User: My target is vertebrate eukaryotic translation initiation factor 2A, or a portion of it: MAPSTPLLTVRGSEGLYMVNGPPHFTESTVFPRESGKNCKVYTFSKDGTLFAWSNGEKVNIISVTNKELLHSFDLPKAVCLEFSPKNTVLATWQPYTTSKDGTAGVPNLQLYDVKTGTCLKSFIQKKMQNWCPSWSEDETICARNVNNEVHFFENNNFSMERFMK
My starting design is a 68-residue minibinder: MSDDEPYRVTLEQVGEDEYVLTVEFLESGEIQRQDVNLPPGSVRTVRVVFERPDEPDVIIEIVLVAQA

This is the structural model for those sequences.
């Protein structure tokens, strides 16, 4: 078993690219280079096994370890991304907007199941500050602050909302 | 990418889980170094800024990932 070299993801004037570490710094084949103008946001999962990014049209998830595309979502306005601690959920956030006639907010926070790519739940989350739900490390609790309450979900069951003041 | 990049990023292992990240801004020759502890299964983000007189700062974000 040979030790692996670290992976480097660099964002700068050249855009966003991913290279293997020493000694050769070869460009990784798992992630194509993105123009800086098109890439709004990117993130690794906590353990580095998953990578998600926006290319200005889609949000994509790849498995870094398996070198394959897992899912692609049509979310051209996404500017925030975060994986849950055990990599079961990808949270996505877009700036808040209202319907064309101004009568209703448009849900702008989505929780996607990483395994299936399905949307588990959507919310309206107006502010970018503290946009992402908070998970316990084992993901048995997921919580959001909503007005003067804490709304929480057990075991990523987002159809059964519970709350406390 | 060829010699067109405005900066050079290198990483050197200097101990168990210990690395030195070196970033050179090629226009000025300025070099910044940062010690990084990168145990297996970890992700670290380093943000490097090169200040320029009368021009916007050059900001480079580098995410280092060590596989488990």
């Amino acid at each position: 078993m040979a030790p692996s070299t670290p992976l480097l993801t660099v964002r700068g004037s050249e855009g966003l690219y991913m290279v293997n570490g020493p000694p050769h710094f070869t460009e990784s084949t798992v992630f194509p280079r993105e123009s800086g103008k098109n890439c709004k946001v990117y993130t690794f999962s906590k353990d580095g096994t998953l990578f998600a990014w926006s290319n200005g049209e889609k949000v994509n998830i790849i498995s870094v370890t398996n070198k394959e595309l897992l899912h692609s979502f049509d979310l051209p306005k996404a500017v925030c991304l975060e994986f849950s601690p055990k990599n079961t959920v990808l949270a996505t956030w877009q700036p808040y907007t209202t319907s064309k006639d101004g009568t209703a907010g448009v849900p702008n926070l989505q929780l996607y199941d990483v395994k299936t790519g399905t949307c588990l739940k959507s919310f309206i989350q107006k502010k970018m500050q503290n946009w992402c739900p908070s998970w316990s490390e084992d993901e048995t609790i997921c919580a959001r602050n909503v007005n003067n309450e804490v709304h929480f979900f057990e075991n990523n069951n987002f159809s059964m909302e519970r709350f406390m003041k | 990418m060829s010699d067109d990049e405005p900066y050079r990023v290198t990483l050197e292992q200097v101990g168990e889980d210990e690395y030195v990240l070196t970033v050179e801004f090629l226009e000025s020759g300025e070099i910044q170094r940062q010690d990084v502890n990168l145990p297996p299964g970890s992700v670290r983000t380093v943000r490097v800024v090169f200040e320029r007189p009368d021009e916007p700062d050059v900001i480079i974000e580098i995410v280092l990932v060590a596989q488990a």
Where does it sit?

Model: Binder strand 5 pairs with a target strand, with backbone hydrogen bonds from E61, V63 and V65 to the target's R11, T9 and L7. Nearby side chains cover target Y42 and F44, while binder L11 lies against target P6, L8, P22 and F25. All structures and outcomes here are computed, with no measured affinities behind them.

User: How would E5Y+G41Y+V63H+V65L change the interaction?

Model: It is predicted to weaken it greatly. The mutant has no reliable placement, so the reasons are inferred. Y5 cannot keep E5's salt bridge to target R33, and H63 puts a polar ring where valine meets target Y42 and F44. Neither edit is isolated.

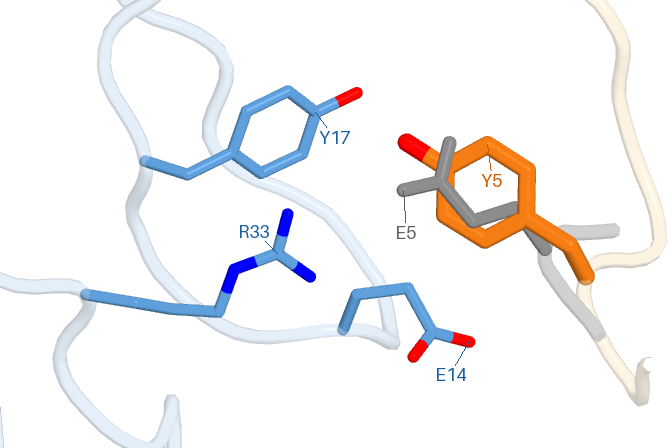
E5Y overlaid on the earlier pose, with the old side chain gray, the new one orange, and target E14, Y17 and R33 blue. The close-ups each come from a single predicted structure, whose polar contacts are dashed; some don't hold up in repeat predictions, and the text doesn't count them.

User: Is L11F+L64H neutral for binding?

Model: No, it is predicted to be very harmful, and its position is uncertain. Phenylalanine may crowd the site that L11 fills, while histidine may be too polar to replace L64 against target L8.

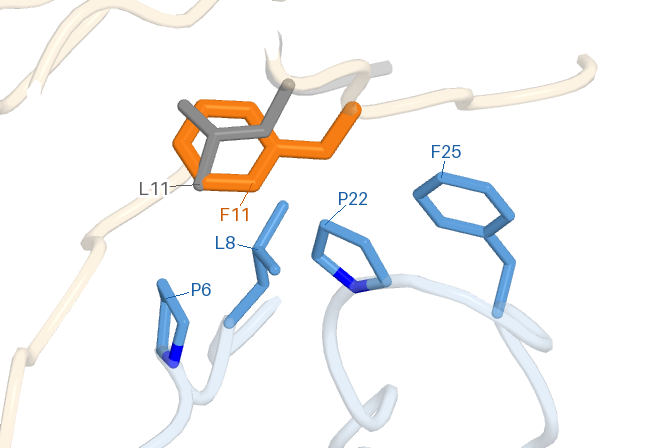
L11F beside target P6, L8, P22 and F25.

User: Can you tell me whether Y7H+L11F+L38V damages the interface?

Model: Yes, predicted binding suffers badly, with no dependable complex. Besides enlarging L11, it shrinks Y7, which touches target V10 and G12, and L38, which touches target P6. Any of these could be responsible.

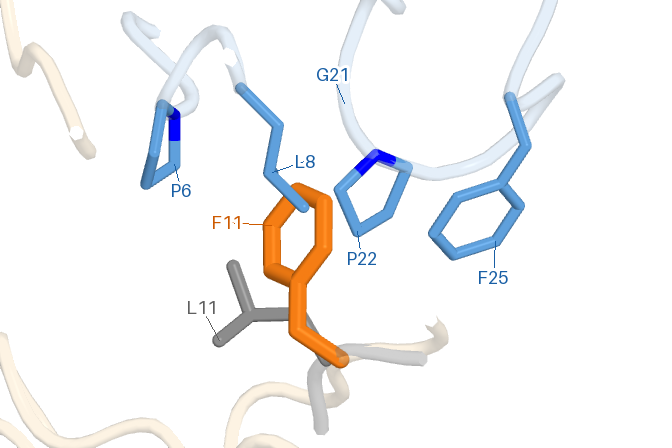
L11F among target P6, L8, G21, P22 and F25.

User: What would Y19I alone do?

Model: It is expected to weaken binding sharply. Binder Y19 rests on target P6, and with isoleucine no clear binding mode emerges. Aromatic rings stack well against proline, so losing that flat face is a plausible cause.

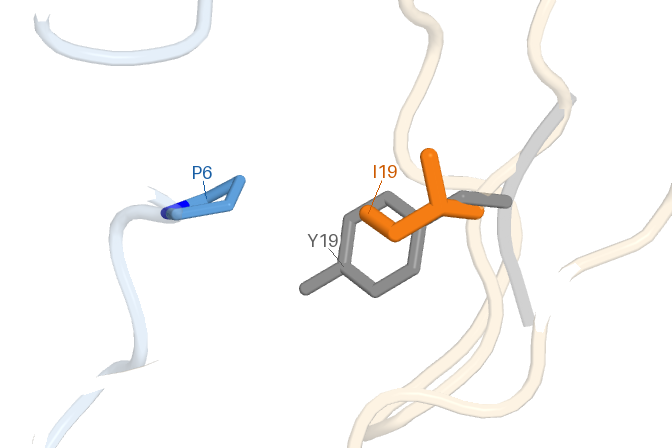
Y19I next to target P6.

User: Is Q13L+Y19W+I62V+V63I a neutral change?

Model: No, it is predicted to help, and becomes the parent sequence, the base for further edits. W19 keeps target P6 and adds P22, V62 reaches target L8 as well as V10, and I63 adds packing on target T9. Binder E61 also gains a salt bridge to target R11, while L13 has no lasting contact. Fuller packing may explain the gain, but no single edit can be credited.

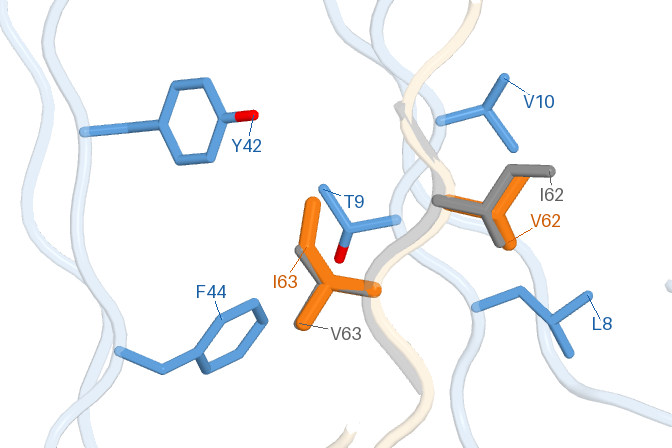
V63I and I62V with target L8, T9, V10, Y42 and F44.

User: Does M1A damage the interface?

Model: No, it likely benefits binding, and is carried forward. The contacts don't explain why: neither residue steadily touches the target, and the salt bridge from binder E61 disappears.

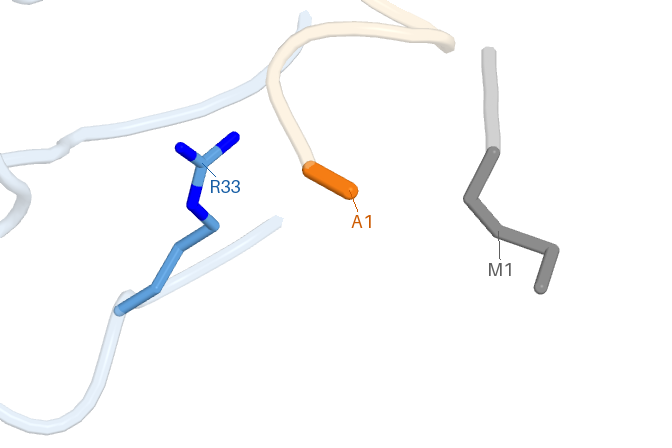
M1A near target R33, with the old binder overlaid on the new pose.

User: How would E61L+V62I affect binding?

Model: It is predicted to weaken it. L61 retains the backbone bond to target R11 and packs against it, but loses glutamate's hydrogen bond to target Y42. I62 keeps target V10 but gives up L8. Either loss could matter.

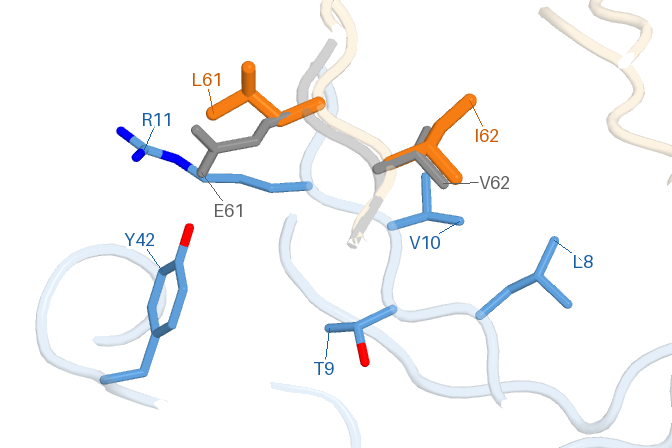
E61L and V62I with target L8, T9, V10, R11 and Y42.

User: Is E5V neutral as far as binding goes?

Model: Yes, about neutral in the prediction, so the parent sequence keeps E5. Valine trades packing on target Y17 and the salt bridge to R33 for contact with target E14. This suggests that the bridge is dispensable here.

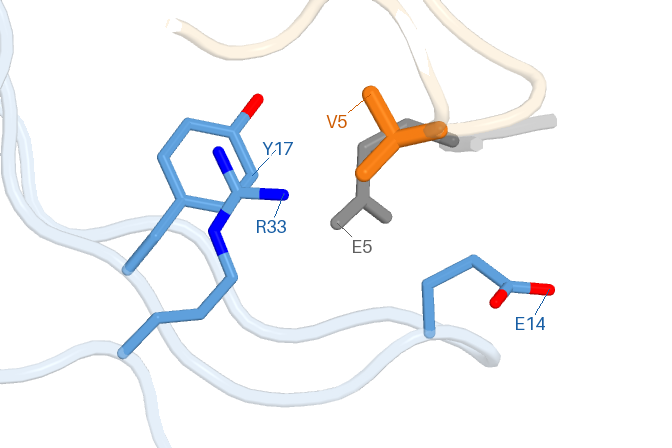
E5V beside target E14, Y17 and R33.

User: Would L11M+L21R+G41D+I63T hurt the interface?

Model: Yes, binding likely suffers severely, and the mutant cannot be placed reliably. R21 may bring charge near the target's nonpolar L8, and D41 may repel target D47. M11 and T63 also alter established hydrophobic contacts.

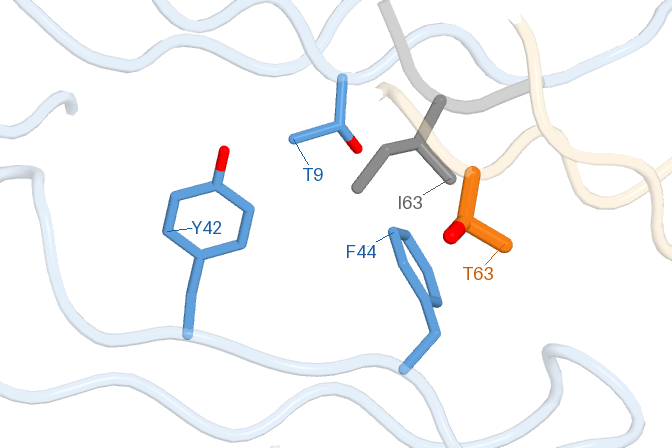
I63T overlaid on the earlier pose, with target T9, Y42 and F44.

User: How would L11Y+E61M change the interaction?

Model: Predicted binding is far weaker, with no trustworthy pose. As with phenylalanine, a ring at binder position 11 may be too bulky. Methionine is also a poor substitute for E61's hydrogen bond to target Y42.

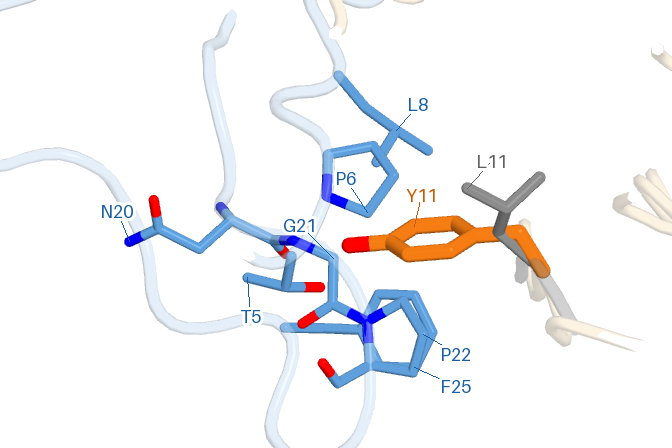
L11Y overlaid on the earlier pose, near target P6, L8, P22 and F25.

User: Is V9W+Q67L neutral?

Model: No, it is computed to be beneficial, and both edits join the parent sequence. Where V9 touches only target V10, W9 also spans L8, Y17, V19 and F25 and hydrogen-bonds to Y17. L67 settles against target T49 and V64, where glutamine only grazes the surface. Both plausibly bury more nonpolar area, though binder P6, Y7 and L11 lose some contact.

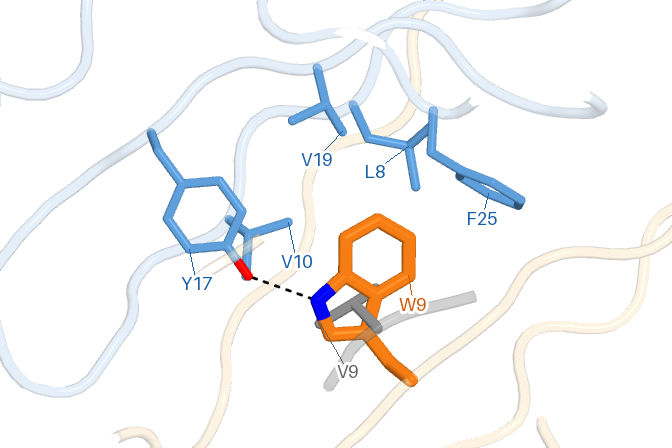
V9W with target L8, V10, Y17, V19 and F25.

User: Does L13T+V43G+V65L damage binding?

Model: Yes, heavily in the prediction, leaving no clear pose. Glycine may loosen binder strand 4, and leucine may fit less well than V65 against target F44 and G48. Threonine could also cost the contact that L13 now makes with target P3.

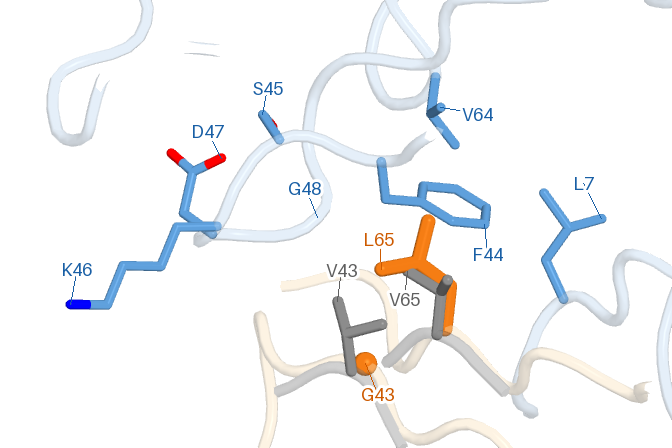
V65L and V43G near target L7, F44, D47 and G48.

User: What would S2I+I59V+A66L do to the interaction?

Model: It is predicted to strengthen it, making this the parent sequence. S2 only brushes target R33, whereas I2 lies against target Y17, V19, T26 and E27, and binder A1 gains backbone hydrogen bonds to target H24 and F25. L66 adds contact with target T5 and P6, while V59 makes little contact. Anchoring the N-terminus may help outweigh binder W9's lost contacts with target Y17 and V19.

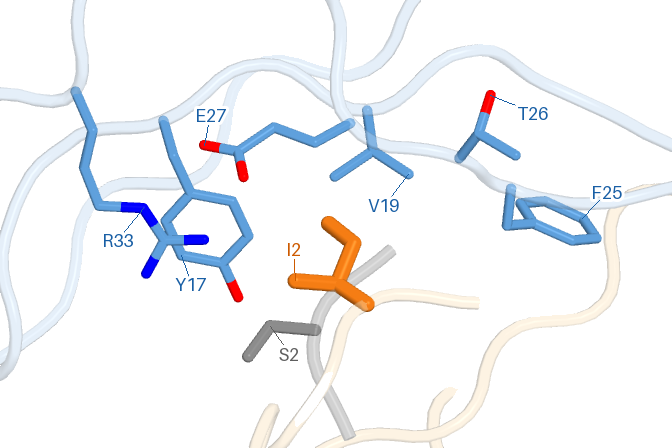
S2I with target Y17, V19, T26, E27 and R33, the old binder overlaid on the new pose.

User: Is L21H+L66F a neutral change?

Model: No, it is expected to be very detrimental, and no convincing complex forms. Histidine adds polarity near target L8, and phenylalanine may not fit where L66 meets target T5 and P6. Their effects can't be separated.

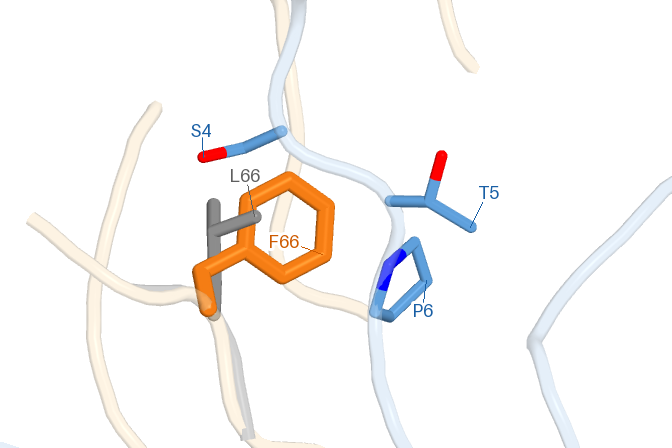
L66F beside target S4, T5 and P6.

User: Can you tell whether Y7R harms the interface?

Model: Yes, predicted binding suffers greatly. Y7 now only skims target Y17, and arginine gains a salt bridge to target E14. However, binder D4 ends up near that same negative charge, A1 loses its backbone bonds to the target, and I2 leaves target Y17. The new bridge seems to come at the cost of the N-terminal anchor.

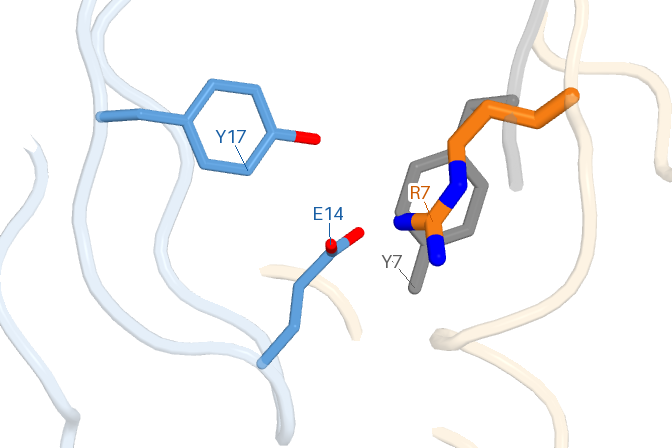
Y7R with target E14 and Y17.

User: How would I2V change binding?

Model: It would likely weaken it. Valine loses isoleucine's packing on target Y17, V19, T26 and E27, and binder A1's backbone bonds go too, although W9 regains contacts. This lone edit suggests that isoleucine's extra carbon helps hold the N-terminus in place.

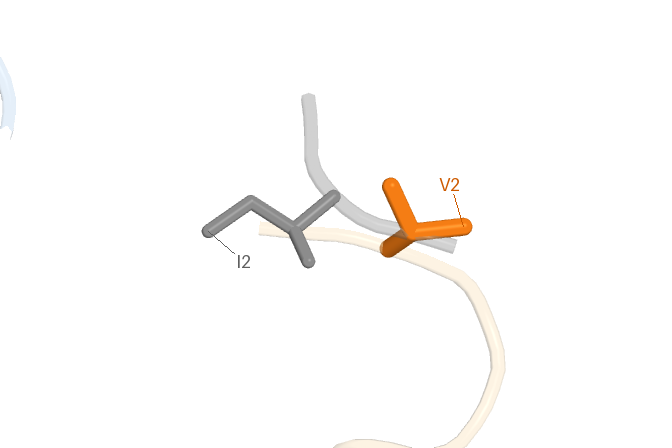
I2V with the old binder overlaid on the new pose and no target residue near enough to draw.

User: Is A1V+Y7W+L11I+L38D neutral?

Model: No, it is predicted to be detrimental. W7 gains target G12 and S13, but V1 lacks A1's backbone bonds to the target. I11 exchanges target P6 for L8, and D38 also loses P6. Uncovering that proline and shifting the N-terminus may both contribute.

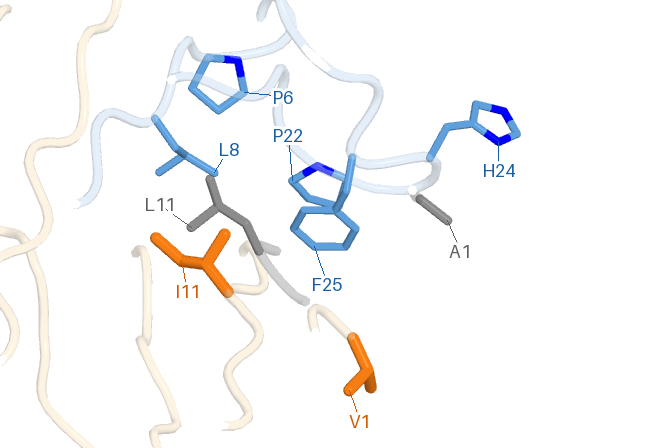
L11I and A1V with target P6, L8, P22, H24 and F25.

User: Would I2V+W9I+I63T damage the interface?

Model: Yes, binding likely suffers. I9 keeps target V10 but loses tryptophan's reach to L8 and F25, and with V2, binder A1 again loses its backbone bonds. T63 retains its contacts and adds a hydrogen bond to target Y42, apparently too little to compensate.

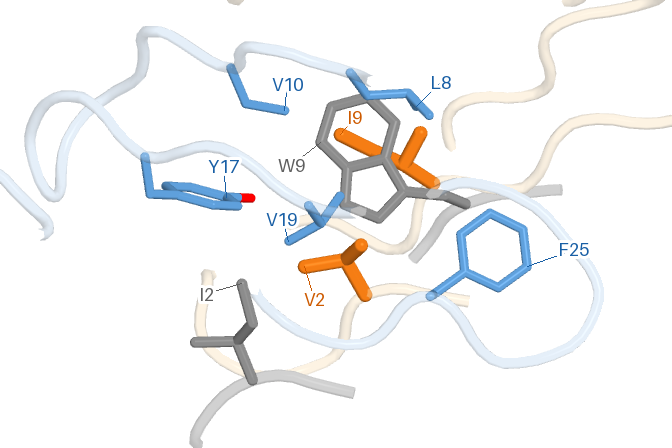
I2V and W9I with target L8, V10, Y17, V19 and F25, the old binder overlaid on the new pose.

User: Which design comes out best overall?

Model: The one carrying M1A+S2I+V9W+Q13L+Y19W+I59V+I62V+V63I+A66L+Q67L. It is predicted to bind far better than the start, with a confidently modelled interface.
Its sequence is: AIDDEPYRWTLELVGEDEWVLTVEFLESGEIQRQDVNLPPGSVRTVRVVFERPDEPDVVIEVILVLLA

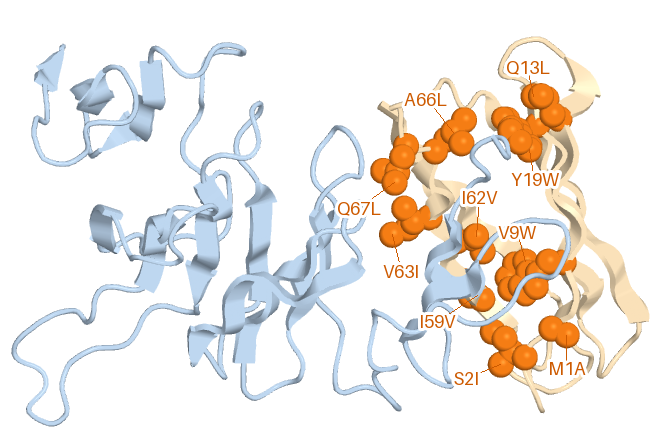
The final complex, with the target pale blue, the binder pale orange, and side chains that differ from the start as orange spheres.

User: What does this target want from a binder?

Model: The predictions favor strand pairing through binder positions 61, 63 and 65, surrounded by nonpolar packing: I63 and V65 against target F44, V62 and L64 against target L8, and leucines at 66 and 67. Glutamate at 61 supplies a hydrogen bond to target Y42. They also favor an aromatic at 19 and leucines at 11 and 38 around target P6, tryptophan at 9 across target L8, V10 and F25, and A1 and I2 to secure the N-terminus.

Single edits argue against isoleucine at binder position 19, arginine at 7 and valine at 2. Aromatics at 11, leucine at 65 and polar groups at nonpolar contacts also look unfavorable, though they appear only alongside other edits. Overall, the predictions favor well-fitted hydrophobic side chains and backbone hydrogen bonds over added salt bridges.